# A minibinder on the helical face of a Cupriavidus DUF1484 protein

The surface covered by this binder was a leucine-rich stretch of helices, with an exposed phenylalanine, a short loop at one edge and polar side chains at another. It belonged to a DUF1484 domain-containing protein from Cupriavidus.

Target sequence: MQSNTPAPQEPTLSQKAQLAENLAKVDRAQARPHAKAAPPPPSKAVTLEEQILEATNDILRVSAGLQSFLTLLDLQSDTIPQGIGLHALLLPLKQQLDESADRLQALV

Starting binder, 72 residues in four helices: SSLVDEVFDANVRYHGPEEARRQRRMFESVLRGASSPRQRRLVETAGRIIIAAANGDADGVNRHLARFFALA

Structure prediction before any mutation:
Amino acid sequence: MQSNTPAPQEPTLSQKAQLAENLAKVDRAQARPHAKAAPPPPSKAVTLEEQILEATNDILRVSAGLQSFLTLLDLQSDTIPQGIGLHALLLPLKQQLDESADRLQALV
Amino acid sequence: SSLVDEVFDANVRYHGPEEARRQRRMFESVLRGASSPRQRRLVETAGRIIIAAANGDADGVNRHLARFFALA
Repeated sequence: MQSNTPAPQEPTLSQKAQLAENLAKVDRAQARPHAKAAPPPPSKAVTLEEQILEATNDILRVSAGLQSFLTLLDLQSDTIPQGIGLHALLLPLKQQLDESADRLQALV
Repeated sequence: SSLVDEVFDANVRYHGPEEARRQRRMFESVLRGASSPRQRRLVETAGRIIIAAANGDADGVNRHLARFFALA
């Protein structure tokens, strides 16, 4: 019966590898430029705002990847050596990136 | 030169040199605590995630995260 599928928070090694590959593919697809037509002539305010929003999105994509890693460390804490230490190293960097994104968003 | 140096340089940009030195010592301690080659590669991959994140390299973060998943 499909209903006794293991809890989704216990991925096997093969499932972990597939998840990681899928995450990498999704991130690449989201980052790929879609400039099909010539961009409109920018005004200074619109162009600067668009640059700020693009940088913010880049930071938030990095932050989302770090969040996925922090979540992995929490879920796998009993199988990943030094997971608490790695979490302590990564969390301040994620927090600083989120603060940077917030500061950029405040400019628009 | 070493991965530890690269992690330190990346963290200086976000934390300033004093906090970056504290984080370097923590990374060194985590790396020394890795008791097997697999555990060492996990910690090293985590260091590369830090470097990629500090460089704003979202593709790099996800690539190294995928590697971490495969090793764990």

All structures and outcomes here were predicted, and none was measured. Each variant was made from the best design up to that point, called the template, and compared with it. Mutations always refer to the binder.

## The helical face and its edges

A53V enlarged an alanine in binder helix 3 that rested against target L66. The variant scored below the template, and no reliable complex was predicted. A branched side chain may have been hard to accommodate in this particular template, but there were no contacts to check that against.

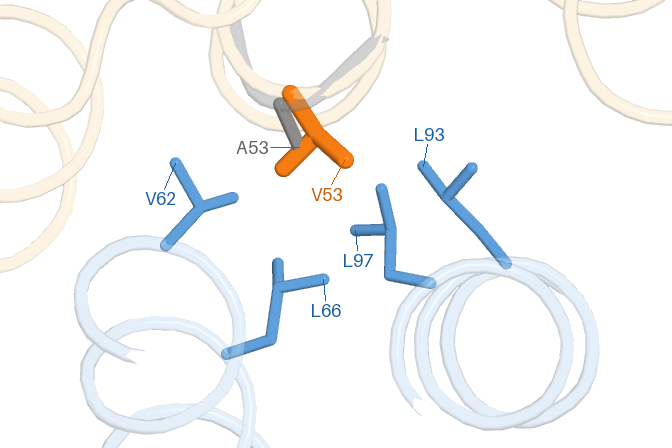
A53V laid onto the template's pose near target V62, L66, L93 and L97, with the old side chain gray, the new one orange and target residues blue. The close-ups each come from a single predicted structure, whose polar contacts are dashed; only those that persist from model to model count as bonds in the text.

H15E replaced a helix 1 histidine that lay against target P92. Predicted affinity fell, and the binder's placement became uncertain. A histidine ring can sit flat on proline, so a flexible, charged glutamate was plausibly a poorer partner.

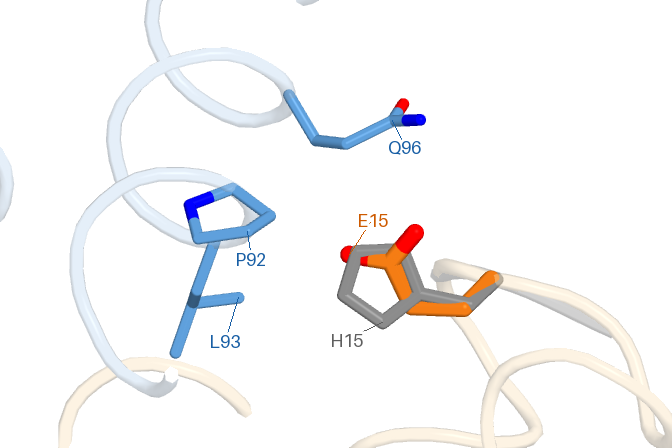
H15E superimposed on the template's pose beside target P92, L93 and Q96.

I49L/A70E changed a helix 3 isoleucine touching target F69 and a helix 4 alanine with no consistent target contact. The score was essentially unchanged, and the template was kept. Binder L49 still met target F69, while E70 stayed out of the interface, which probably explains why its charge was tolerated.

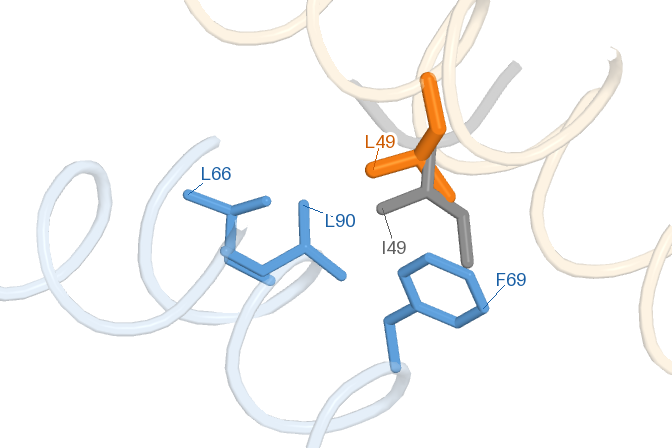
I49L with target L66, F69 and L90.

Q39W put tryptophan in place of a helix 3 glutamine that leaned on P81 in the target loop. The calculation disfavored it and gave no dependable binding mode. The large indole may have crowded the loop, though that remains a guess.

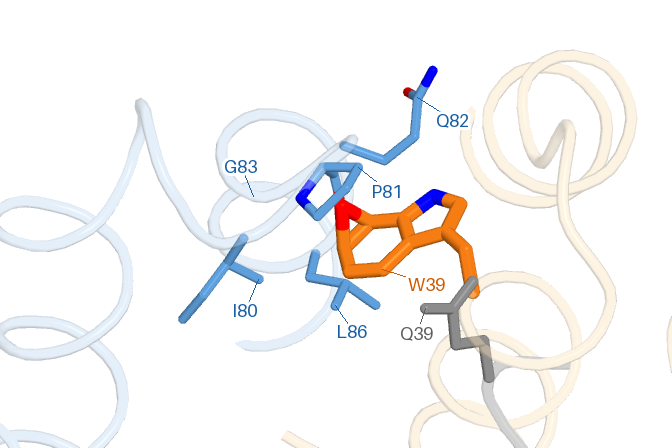
Q39W beside target I80, P81, Q82, G83 and L86.

## Around the target's phenylalanine

I49L/F68M altered two binder residues that both touched target F69. Binder F68, in helix 4, also reached target L72, L73, I80 and L86. This variant outperformed the template in silico by a wide margin, and both mutations were carried forward.

The binder settled into a different position, with L49 on target L66 and M68 on target F69. Binder H15, L42 and A53 gained contacts with target Q96, L86 and L93, respectively, while binder A46, I50 and L65 lost theirs with target L86, L90 and F69. Flexible methionine may have allowed a fit that the rigid ring prevented, despite that ring's many neighbors. The earlier neutral result with I49L pointed toward F68M, but F68M was never tested alone.

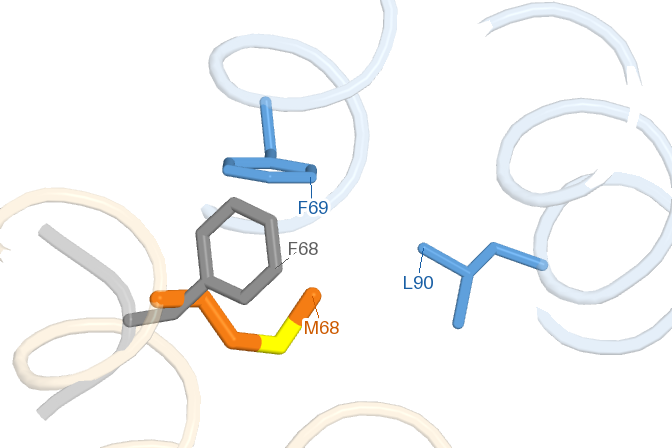
F68M near target F69 and L90, with the old binder laid onto the new pose.

In Q23I/F69W, the original helix 2 glutamine touched target L89, and the binder's own F69 lay against target S68, F69 and L72. Predicted affinity fell sharply. W69 kept the same partners, but I23 only grazed target L89 and the binder moved. Binder Y14, H15 and L49 lost their packing on target L93, P92 and L66, although H15 gained a hydrogen bond to target Q96. Either the bulkier ring or the branched isoleucine could have displaced the binder.

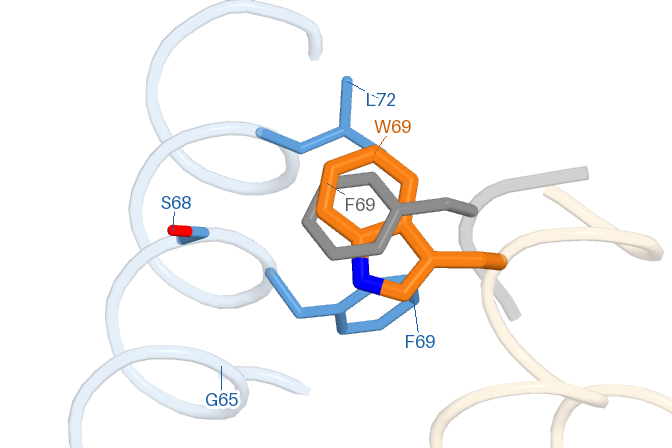
Binder mutation F69W against target G65, S68, F69 and L72.

## Where the target loop meets the helix

V30L lengthened a helix 2 valine nestled among target Q82, G85, L86 and L89. It was superior by the score and became the template. Leucine kept all those neighbors and added a backbone hydrogen bond to target Q82. Elsewhere, binder R13 and I50 picked up target T12 and L90, while binder L49 loosened from target L66. Because glycine has no side chain, target G85 probably left a hollow that leucine filled more fully than valine.

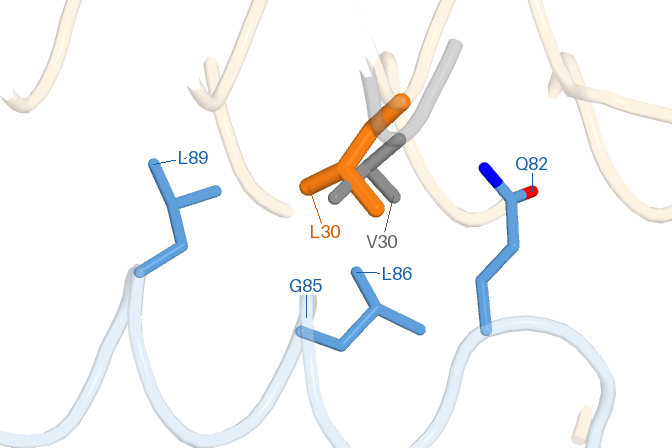
V30L among target Q82, G85, L86 and L89.

## The rim near the target's N-terminal segment

Y14L removed a helix 1 tyrosine that touched target T12, S14, L93 and Q96 and hydrogen-bonded to the backbone of target L13 and S14. The variant scored level with the template and was not adopted. Leucine retained target T12 and L93 and made a backbone hydrogen bond to target Q96. The tyrosine's bonds to the N-terminal segment therefore seemed dispensable or replaceable.

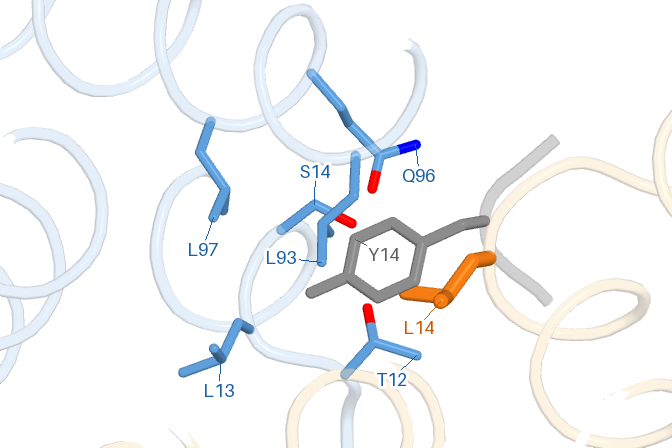
Y14L with target T12, L13, S14, L93, Q96 and L97.

D57W placed a large aromatic group in a binder loop, where aspartate had only brushed target L13. Predicted affinity hardly moved, so the template stood. Tryptophan found no lasting partner. Binder A46 gained target L90, while binder R13 and Y14 lost contacts with the N-terminal segment. Hydrophobic bulk apparently offered little without a surface to bury it against.

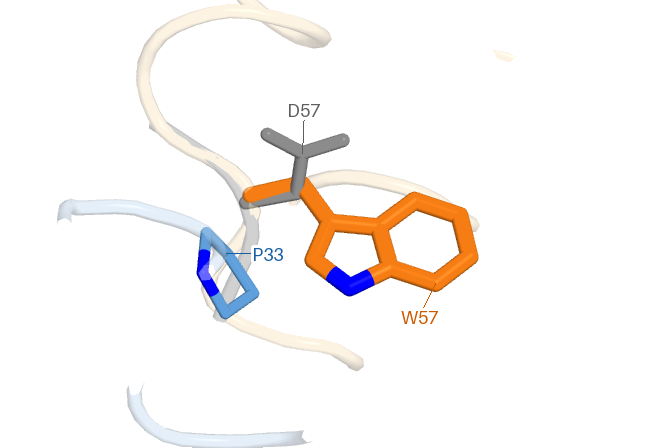
D57W and target P33, with the old binder superimposed on the new pose.

## The leucine patch and its borders

F27Y/L49K changed a helix 2 phenylalanine resting on target L89 and a helix 3 leucine in light contact with target L66, L90 and L93. The pair was strongly disfavored by the calculation, which could not place the binder reliably. A hydroxyl and a charged amine are both costly to bury among leucines, so either mutation could have been responsible.

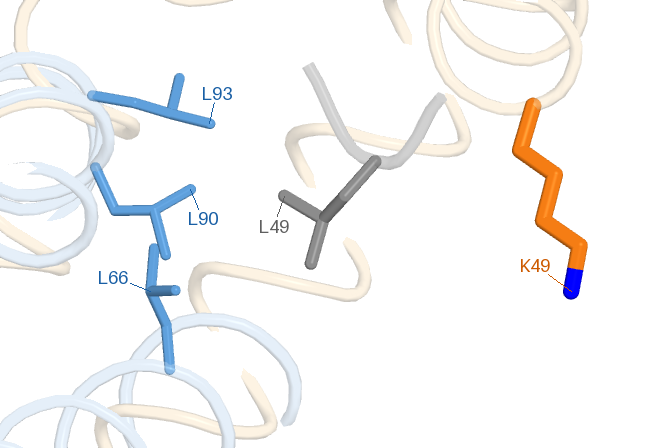
L49K laid onto the template's pose near target L66, L90 and L93.

A53V was tried again, now in a template where the alanine touched target L93 and shared a backbone-to-backbone hydrogen bond with target L13. Predicted affinity rose, and the mutation was kept. Valine reached both L93 and L97 of the target. Binder Y14 and H15 formed hydrogen bonds to target E99 and Q96, and binder Q23 met target P92, while contacts with target E10 and T12 disappeared.

The same mutation had scored below the starting design, where position 53 faced target L66. The intervening mutations and the shift in pose had probably given valine room to pack usefully.

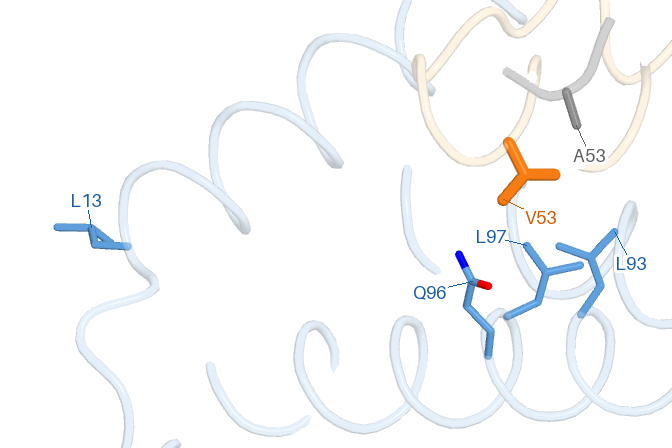
A53V with target L13, L93, Q96 and L97.

L30F/I50V enlarged the leucine seated among target Q82, G85, L86 and L89 and trimmed a helix 3 isoleucine that touched target L89. It scored far below the template. F30 kept the backbone hydrogen bond but packed only against target G85 and L89, and V50 scarcely reached target L93. The binder shifted, gaining a backbone hydrogen bond from its G33 to target Q82 but losing Y14's bond to target E99 and Q23's contact with target P92. An oversized ring, a gap left by the shorter valine, or both may have unseated it.

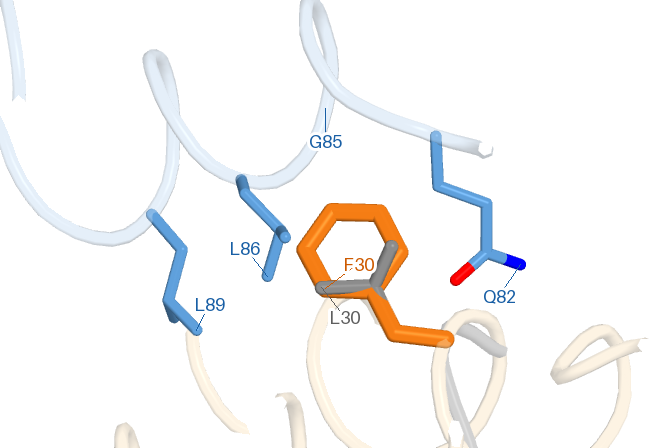
L30F among target Q82, G85, L86 and L89, with the old binder laid onto the new pose.

E19M exchanged a helix 2 glutamate at the fringe of target P92 for methionine. The calculation showed no real preference, and glutamate stayed. Methionine made no persistent contact, while binder Q23 traded its packing on target P92 for a hydrogen bond to the backbone of target L89. Position 19 was probably too peripheral to matter much.

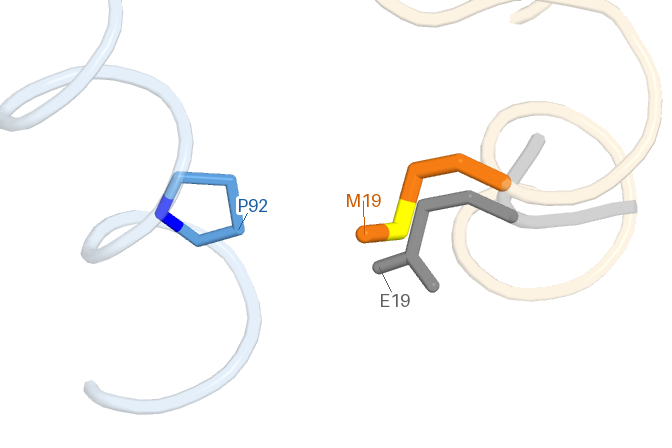
E19M near target P92.

Q39I/V53S replaced the glutamine that packed against target P81 and hydrogen-bonded to its backbone, along with the valine spanning target L93 and L97. The variant was markedly inferior by the score. I39 still touched target P81 without the hydrogen bond, and S53 reached only target L93. The pose changed, bringing binder V43 onto target L86 but separating binder Y14 and Q23 from target E99 and P92. Losing a polar anchor at the loop and putting a small hydroxyl group against leucines were both plausible costs.

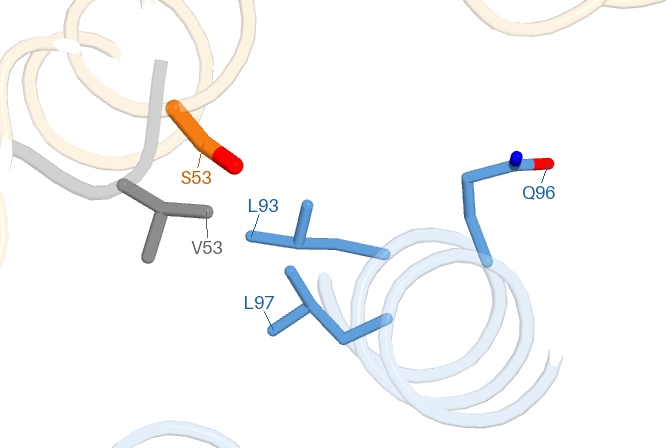
V53S beside target L93, Q96 and L97.

L30M/A72F changed the leucine over target G85 and the binder's C-terminal alanine, which touched target F69. It underperformed badly in silico. F72 spread across target F69, L72, L73, Q76 and I80, yet M30 lost target L89, and binder Y14 and Q23 again let go of target E99 and P92. The broader contact at one end may have come at the expense of the fit elsewhere, though neither mutation was isolated.

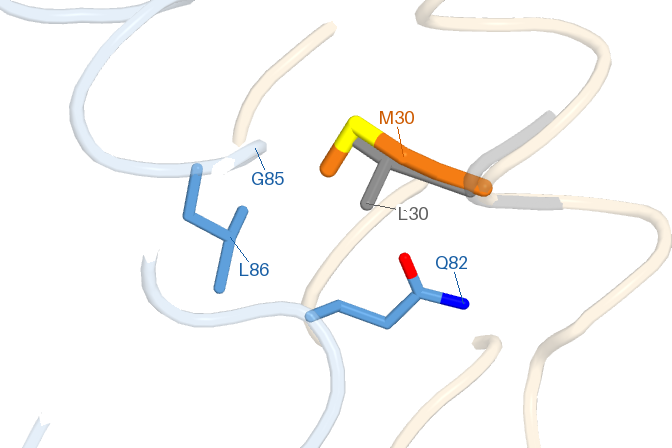
L30M near target Q82, G85 and L86, with the old binder overlaid on the new pose.

L30Y/N62K put tyrosine at that same leucine site and lysine in place of a helix 4 asparagine that skimmed target Q30 and V62. Predicted affinity fell. Y30 held on to target Q82 and G85 but lost L86 and L89, and K62 had no stable partner. A large ring with a polar tip probably suited the hollow less well than leucine, although the lysine could also have contributed.

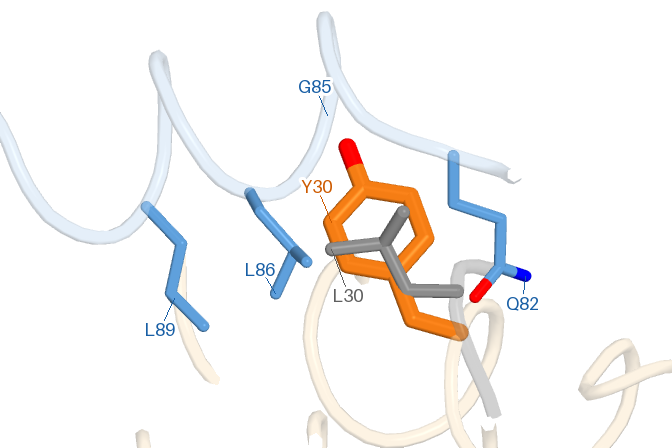
L30Y with target Q82, G85, L86 and L89.

## The surface beneath binder helix 4

L65D introduced aspartate where a helix 4 leucine covered target G65 and L66. The variant scored far below the template. Aspartate touched only target G65, and the binder moved, gaining a contact from I50 to target L90 but losing the Y14 and H15 hydrogen bonds and Q23's packing on target P92. A short, charged side chain was likely costly on this nonpolar surface, and aspartate's low helix propensity may have added to the penalty.

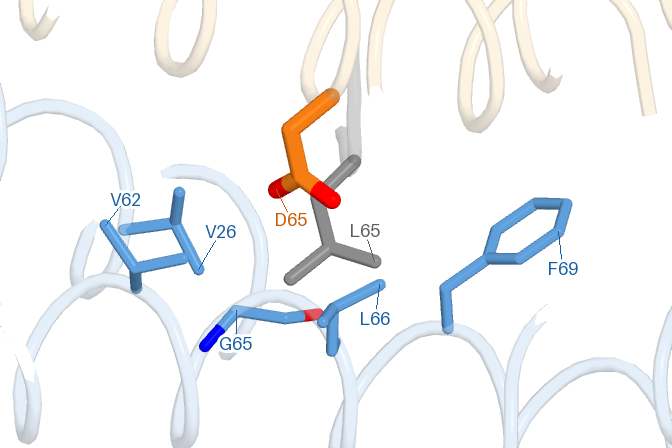
L65D near target V26, V62, G65, L66 and F69.

## The whole interface

The best design was V30L/I49L/A53V/F68M, which scored far above the start and had a confidently predicted interface.

Final sequence: SSLVDEVFDANVRYHGPEEARRQRRMFESLLRGASSPRQRRLVETAGRLIIAVANGDADGVNRHLARMFALA

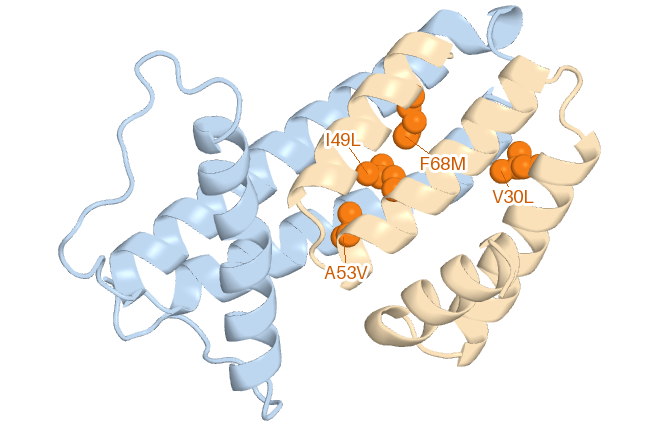
The final complex, with the target pale blue, the binder pale orange and side chains that differ from the start shown as orange spheres.

The predictions favored medium-sized hydrophobic side chains across the target's leucines. Leucine was the preferred residue at binder position 30, over target G85, L86 and L89. Valine suited position 53 once it faced target L93 and L97, and M68, introduced together with L49, bridged target F69 and L90. Binder M26, F27 and I50 surrounded target L89, L42 and A46 met target L86 and L90, L65 covered target G65 and L66, and binder F69 lay on target S68, F69 and L72.

At the edges, the favored design used hydrogen-bonding side chains: binder Q39 to the backbone of target P81, H15 to target Q96, and Y14 to target E99, although leucine had been tolerated at position 14 in an earlier template. Added hydrophobicity at peripheral positions 19 and 57 brought no predicted gain.

The calculations argued against acidic residues at binder positions 15 and 65 and tryptophan at 39. With less certainty, because the mutations came in pairs, they also argued against polar replacements at 27, 49 and 53, aromatic residues or methionine at 30, and extra aromatic bulk at 69 and 72.